The starting design is a 63-residue minibinder against a type II toxin-antitoxin system RelE/ParE family toxin from Desulfuromonadia.

Target sequence: MASKYKNIRQTPTFIAAFSELRTHLREKSPVAYLALPSAMTTILDVIEKHPRAWPVKRKMLGGNQHEFHLAIVDLAYRRIHVRYYVDEDGICYLLTAWIDGQDEPNYIIQNH

Starting binder: MEDLSPAELAELLADAFFFQFENPSPDLEADDPDGDGAFSWESLRTNPSFRERVVRRYLEARR

Modelled complex:
């Protein structure tokens, strides 16, 4: 993760999903691919400054309440979605990413 | 490369951005001329010298 994002971490499921998304867009939708750096910058800048600004759902897992946020921004003529989780120390874990027309990929939450 | 079209250059810049974003180089980020030490899409778009270093790193890694 770029050094300017001190409180953001990538997870294995995010790395896999984003790599597939990035590769797909590069091959199939060049306009969206060229917009992707700016879209990701917008999402991550907001998460770093205001980690709880994006809409949240709360879910009980293993007796603990978890907050799952969804960041959404325009990506040319589509929207990119990034699901992330904020832990008790304020560290944000990127869980998965997808674009309009796809189902949200599965992700795994690591125990701390 | 002198012979790249604008579209080819934009694609190369995006490729290099994601390579550096996913594989950060502390030395390259420390050399950011903006003085913050932070790699950014804005620095790639606006600083030719920094852009050249980031792109060269990507092309060398791709070989």
């Amino acid at each position: 993760m770029a050094s300017k994002y001190k409180n953001i971490r990538q997870t294995p499921t995010f790395i896999a999903a984003f790599s597939e998304l990035r590769t797909h867009l590069r091959e199939k939708s060049p306009v969206a691919y060229l917009a992707l750096p700016s879209a990701m910058t917008t999402i991550l800048d907001v998460i770093e400054k205001h980690p709880r600004a994006w809409p949240v759902k709360r879910k009980m897992l293993g007796g603990n309440q978890h907050e799952f946020h969804l960041a959404i921004v325009d990506l040319a003529y589509r929207r990119i979605h990034v699901r992330y989780y904020v832990d008790e120390d304020g560290i944000c874990y990127l869980l998965t990413a997808w674009i309009d027309g796809q189902d949200e990929p599965n992700y795994i939450i690591q125990n701390h | 490369m002198e012979d790249l079209s604008p579209a080819e250059l934009a694609e190369l810049l995006a490729d290099a951005f994601f390579f550096q974003f996913e594989n950060p180089s502390p030395d390259l980020e420390a050399d950011d001329p903006d003085g913050d030490g932070a790699f950014s899409w804005e620095s790639l778009r606006t600083n030719p010298s920094f852009r050249e270093r980031v792109v060269r790193r990507y092309l060398e890694a791709r070989r």

The binder lays its first helix across a largely helical face of the toxin. Binder A10, A14, F17 and F18 cover a patch around target Y33, L34 and P37, while binder F21 reaches the target's N-terminus. Alongside them, binder E11 and D15 pair with target R26, and binder E22 with target R22. Beyond this helix, binder E29 and G37 hydrogen-bond to target S3, and binder W41 rests on target P37 and S38. Every structure and effect described here is predicted, and none has been measured.

## Round 1: D15->L

Binder D15 forms a salt bridge with target R26 and a hydrogen bond with target Y33. After D15->L, the binder is predicted to bind far more loosely than the starting design. No reliable pose emerges, and the edit is dropped. Leucine is similar in shape to aspartate but can make neither polar interaction, which probably explains the loss.

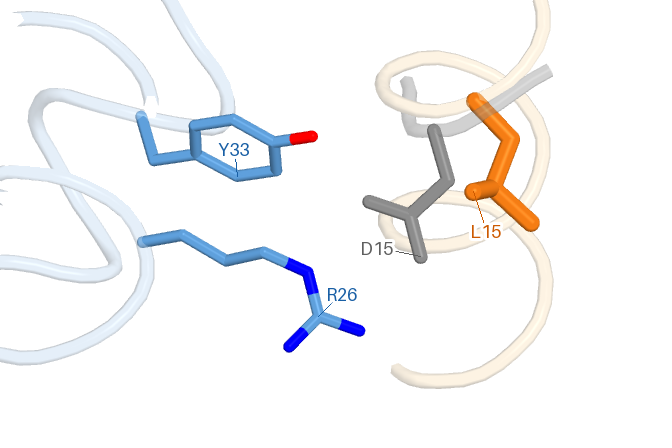
D15->L is overlaid on the earlier pose, with the old side chain gray, the new one orange, and target R26 and Y33 blue. Dashes in these pictures mark polar contacts in a single prediction; the description keeps to bonds found in a majority of the models.

## Round 2: E22->R

Binder E22, in the first helix, makes a salt bridge with target R22. What E22->R produces is weaker predicted binding, so glutamate stays. The variant's placement is uncertain, but reversing the charge presumably turns an attraction into a repulsion between two arginines.

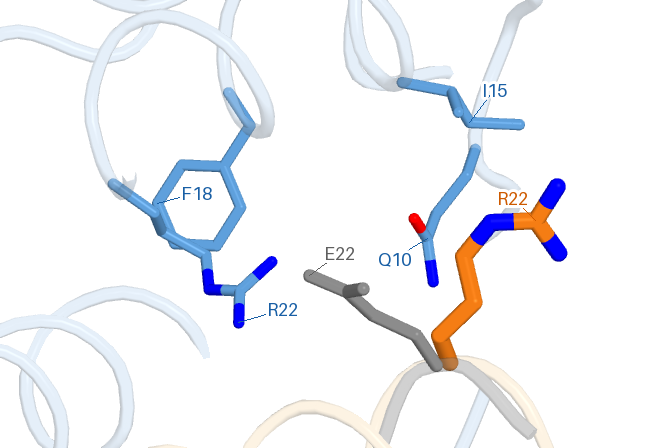
E22->R is shown with target Q10, I15, F18 and R22.

## Round 3: E2->A + E29->D

Binder E2 sits in a loop with no lasting target contact, and E29, in the second helix, hydrogen-bonds to target S3. Variant E2->A + E29->D is predicted to preserve affinity, and neither edit is kept. The new alanine also finds no steady partner, while D29 only grazes target S3. A shorter acid seems tolerable here, at least in this pairing.

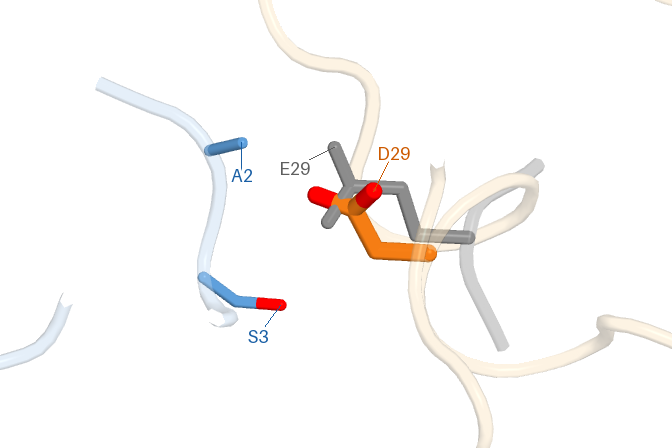
E29->D is shown beside target A2 and S3.

## Round 4: F21->I + E22->K

Binder F21 nestles among target M1, A2, Y5 and L44, and its neighbor E22 pairs with target R22. With F21->I + E22->K on the binder, predicted binding is sharply down against the best design so far. The pair yields no dependable pose and is discarded. Lysine repeats the charge reversal of round 2, and isoleucine, which branches close to the backbone, may fit poorly, but their effects cannot be separated.

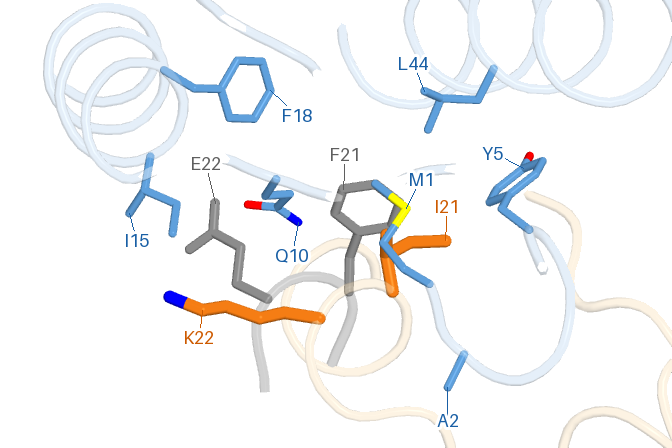
F21->I + E22->K is shown with target M1, A2, Y5, Q10, I15, F18 and L44.

## Round 5: A10->W + F18->T

Binder A10 touches target L34, while binder F18 lies against target F18, R22, Y33, L36 and P37. The binder bearing A10->W + F18->T is expected to engage the target far less tightly than the best design so far. It cannot be placed with confidence, and both edits are dropped. Threonine may leave the phenylalanine's broad site underfilled, tryptophan may crowd target L34, or both.

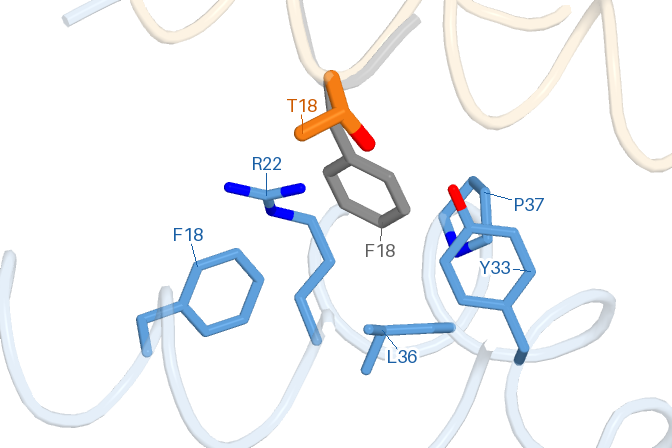
F18->T is overlaid on the earlier pose among target F18, R22, Y33, L36 and P37.

## Round 6: A10->V

Here binder A10, which rests against target L34, changes alone. Predicted affinity for A10->V is compromised, and alanine stays. There is no trustworthy pose to inspect. Valine is bulkier and less suited to a helix than alanine, and either property could be responsible.

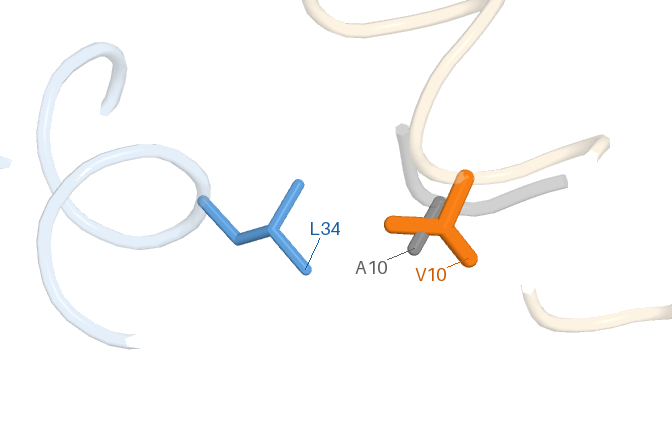
A10->V is shown next to target L34.

## Round 7: F21->L

Binder F21 holds its ring against target M1, A2, Y5 and L44. After F21->L, the binder is predicted to bind more tightly, and this becomes the best design so far. Leucine retains target M1, Y5 and L44, and its backbone hydrogen-bonds to that of target A2. Binder P24 also settles onto target M1 and A2. A smaller side chain that is still hydrophobic plausibly lets the target's N-terminus draw closer.

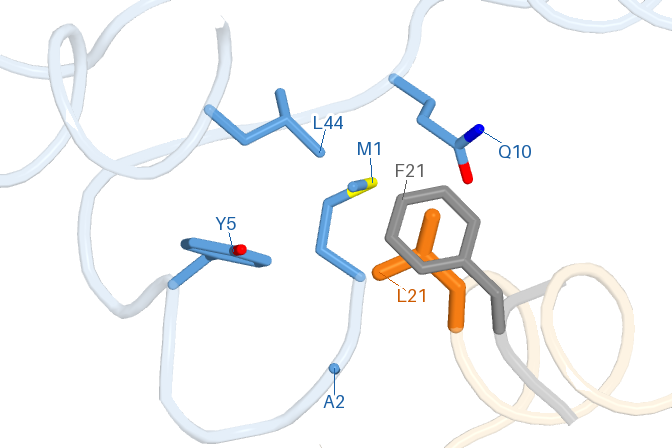
F21->L is shown among target M1, A2, Y5, Q10 and L44.

## Round 8: E11->L

Binder E11, in the first helix, forms a salt bridge with target R26. What E11->L produces is tighter predicted binding, and the edit is carried forward with L21. Leucine lies against target R26, Y33 and L34. An exposed salt bridge often contributes little because water competes for both charges. With binder D15 still available to pair with target R26, covering nonpolar surface appears to be the better use of this position.

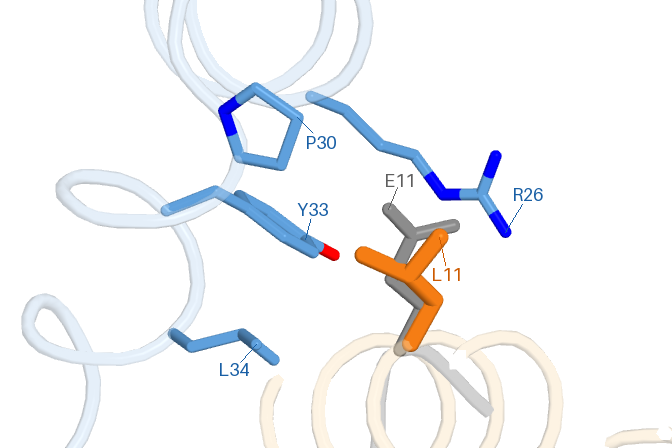
E11->L is shown with target R26, P30, Y33 and L34.

## Round 9: E29->R

In the best design so far, binder E29 hydrogen-bonds to both the backbone and the side chain of target S3. Variant E29->R is predicted to lower affinity greatly and is set aside. Arginine finds no stable contact, the binder shifts, and its L21 loses target M1, Y5 and the backbone bond to A2. This suggests that the acid helps hold the target's N-terminus where L21 can meet it.

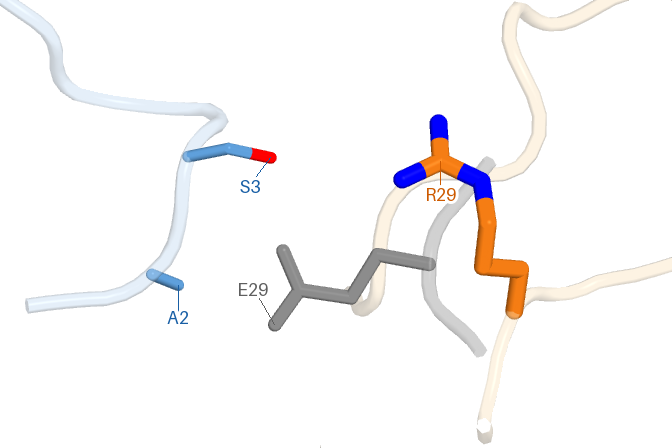
E29->R is shown near target A2 and S3.

## Round 10: A14->I

Binder A14, in the first helix, touches target Y33. With A14->I on the binder, computed binding is down against the best design so far, so the edit is not kept. Isoleucine reaches target Y33, L34 and P37, while binder F18 gains target M40 and binder A38 gains target K4. However, binder A10 and L11 lose target L34, and binder F18 loses target Y33. Isoleucine may be making its contacts at its neighbors' expense.

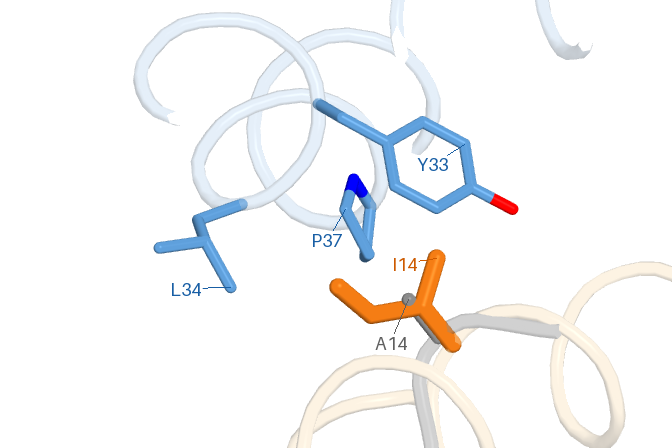
A14->I is shown against target Y33, L34 and P37.

## Round 11: E29->I

This edit puts a branched hydrophobic residue in place of binder E29, the hydrogen-bonding partner of target S3. The binder bearing E29->I is predicted to engage the target much less tightly than the best design so far, and glutamate stays. Isoleucine makes no lasting contact, and binder L21 again parts from target M1, A2 and Y5. Since a neutral residue does this too, the missing acid is a likelier cause than added positive charge.

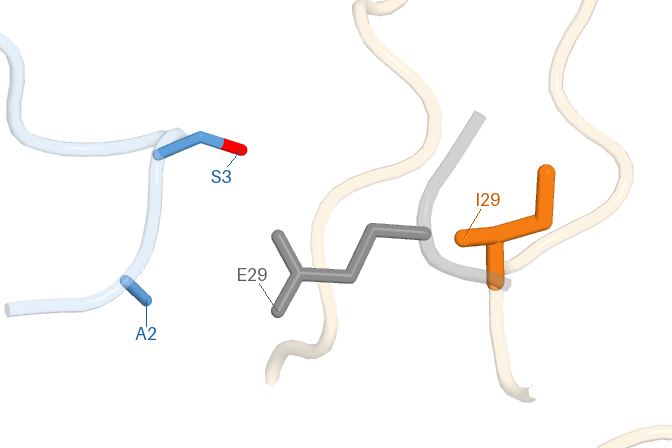
E29->I is shown with target A2 and S3.

## Round 12: D15->W

Binder D15 lies against target R26, pairs with its charge, and hydrogen-bonds to target Y33. Predicted affinity for D15->W is severely compromised, and the edit is dropped. No convincing pose is found. As with leucine, losing the carboxylate probably matters, and the large ring may add crowding.

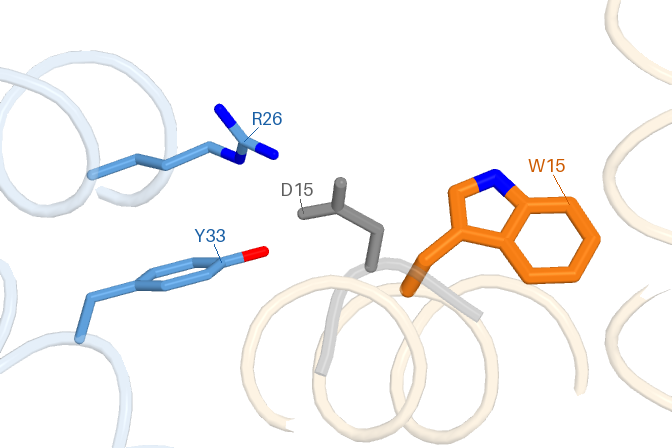
D15->W is overlaid on the earlier pose beside target R26 and Y33.

## Round 13: E29->M

Binder E29, with its hydrogen bonds to target S3, gives way to a flexible, uncharged side chain of similar length. After E29->M, the binder is expected to bind far more loosely, and the edit is discarded. Methionine has no steady partner, the pose moves, and binder L21 loses the same N-terminal contacts. Of the replacements tried here, only aspartate is tolerated, which points to the carboxylate mattering more than length.

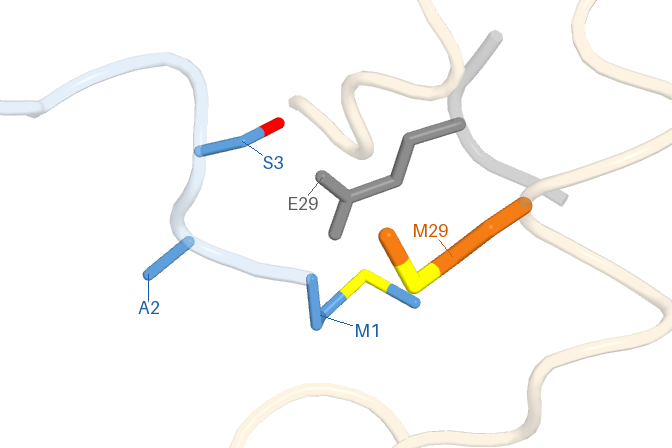
E29->M is shown with target M1, A2 and S3.

## Round 14: L11->V + F39->Y

Binder L11 covers target R26, Y33 and L34. Binder F39, in a loop, touches target A2 and makes a backbone hydrogen bond to target K4. What L11->V + F39->Y produces is weaker predicted binding, and neither edit is kept. Valine only brushes leucine's partners, while tyrosine keeps target A2 but lacks the bond to K4. Either loss could account for the result.

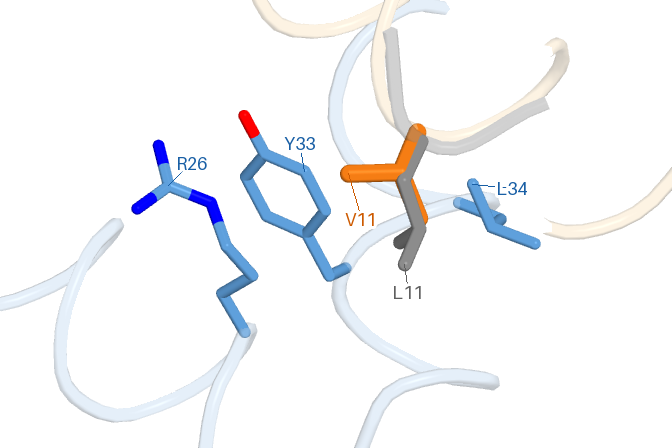
L11->V is shown with target R26, Y33 and L34.

## Round 15: L11->Y + W41->F

Binder L11 sits on target R26, Y33 and L34. Binder W41, in the third helix, rests on target P37 and S38 and hydrogen-bonds to the latter. Variant L11->Y + W41->F is predicted to lower affinity and is set aside. Tyrosine keeps leucine's partners, but phenylalanine, which lacks tryptophan's ring NH, retains only target P37. Losing target S38 is a plausible cause, though a poorer fit of tyrosine cannot be excluded.

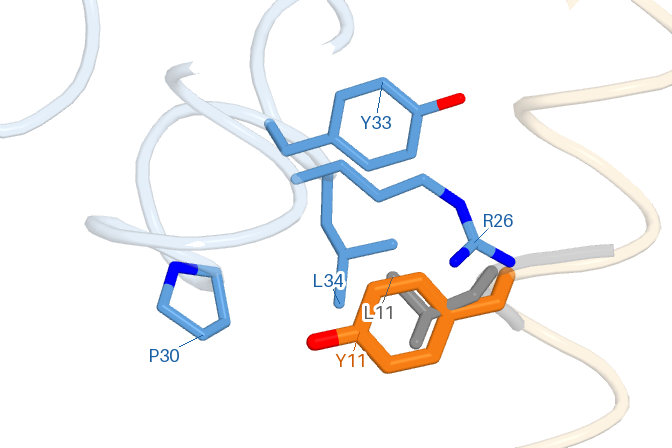
L11->Y is shown among target R26, P30, Y33 and L34.

## Round 16: D15->E

Binder D15 links target R26 and Y33, and this edit lengthens it by one carbon while keeping its charge. With D15->E on the binder, predicted binding is down against the best design so far, so aspartate stays. Glutamate keeps the salt bridge but loses the snug contact with target R26 and the hydrogen bonds to Y33. The penalty is milder than for leucine or tryptophan, suggesting that both charge and reach count.

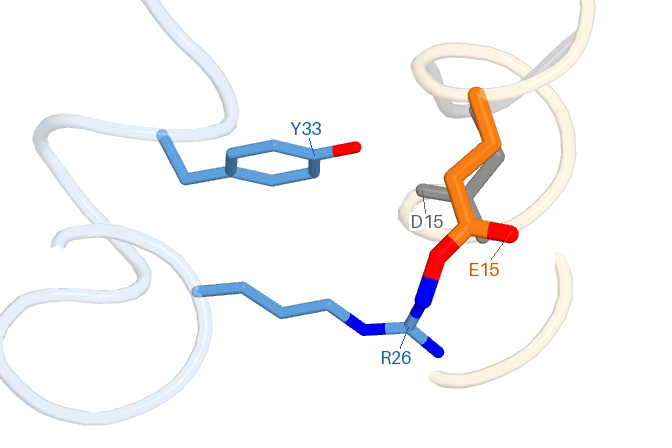
D15->E is shown beside target R26 and Y33.

## Round 17: A14->V + R63->Q

Binder A14 touches target Y33, while R63, at the binder's C-terminus, has no lasting target contact. The binder bearing A14->V + R63->Q is predicted to engage the target more tightly than the best design so far, and both edits are carried forward. Valine spans target Y33, L34 and P37, and glutamine stays unengaged. Binder F18 trades target Y33 for M40, and binder A10 loses target L34.

Unlike in round 10, binder L11 keeps target L34, so valine may fill the space with less disturbance than isoleucine. The paired edits leave its individual contribution unproven.

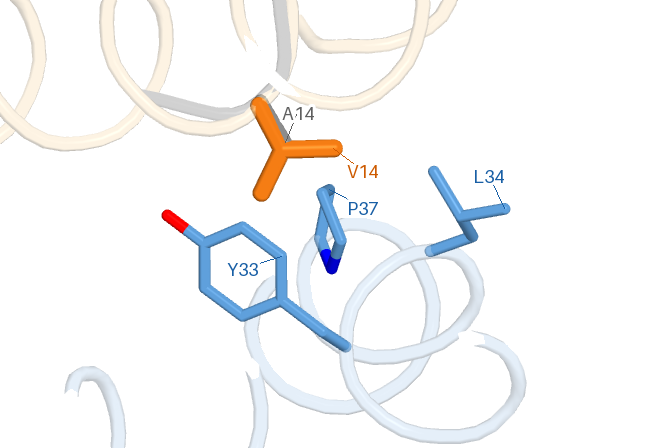
A14->V is shown against target Y33, L34 and P37.

## Round 18: R51->A

Binder R51 lies in the fourth helix and makes no steady contact with the target. Predicted affinity for R51->A is compromised, and arginine stays. Alanine has no target partner either, yet binder L21 loses target Y5 and the backbone bond to A2. Binder A10 regains target L34, and binder F18 returns from target M40 to Y33. Direct contacts at position 51 do not explain this, though arginine may support the binder's own fold.

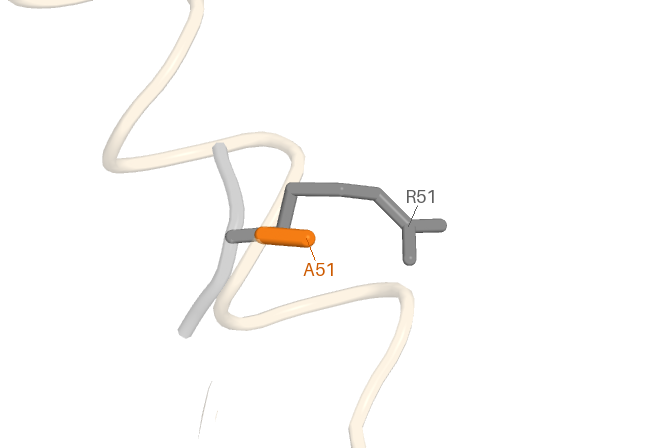
R51->A is shown with no target residue near enough to draw.

## What the target favors

The best design overall carries E11->L + A14->V + F21->L + R63->Q. It is predicted to bind far better than the starting design, with a confidently modelled interface.

Final binder: MEDLSPAELALLLVDAFFFQLENPSPDLEADDPDGDGAFSWESLRTNPSFRERVVRRYLEARQ

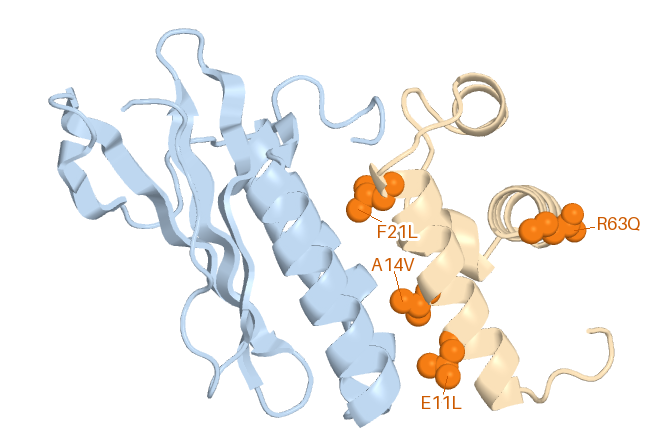
The final complex is shown with the target pale blue, the binder pale orange, and side chains that differ from the start as orange spheres.

The predictions favor a helix that presents well-sized hydrophobic side chains to the patch around target Y33, L34 and P37: leucine at binder position 11 and valine at 14, with alanine retained at 10. Binder F17, F18 and W41 all meet target P37, and binder F18 extends to target F18, R22, L36 and M40, although none of these aromatics is tested alone. At the target's N-terminus, leucine is preferred to phenylalanine at binder position 21, with binder P24 and F39 making contacts nearby.

Around this core, the predictions favor acids in specific places: aspartate at binder position 15 for target R26 and Y33, glutamate at 22 for target R22, and glutamate or perhaps aspartate at 29 for target S3. They argue against making positions 15 or 29 hydrophobic, putting positive charge at 22 or 29, enlarging 14 as far as isoleucine, or trimming binder R51 to alanine. Added hydrophobic contact appears to help only where it leaves those polar anchors and most of the neighboring packing in place.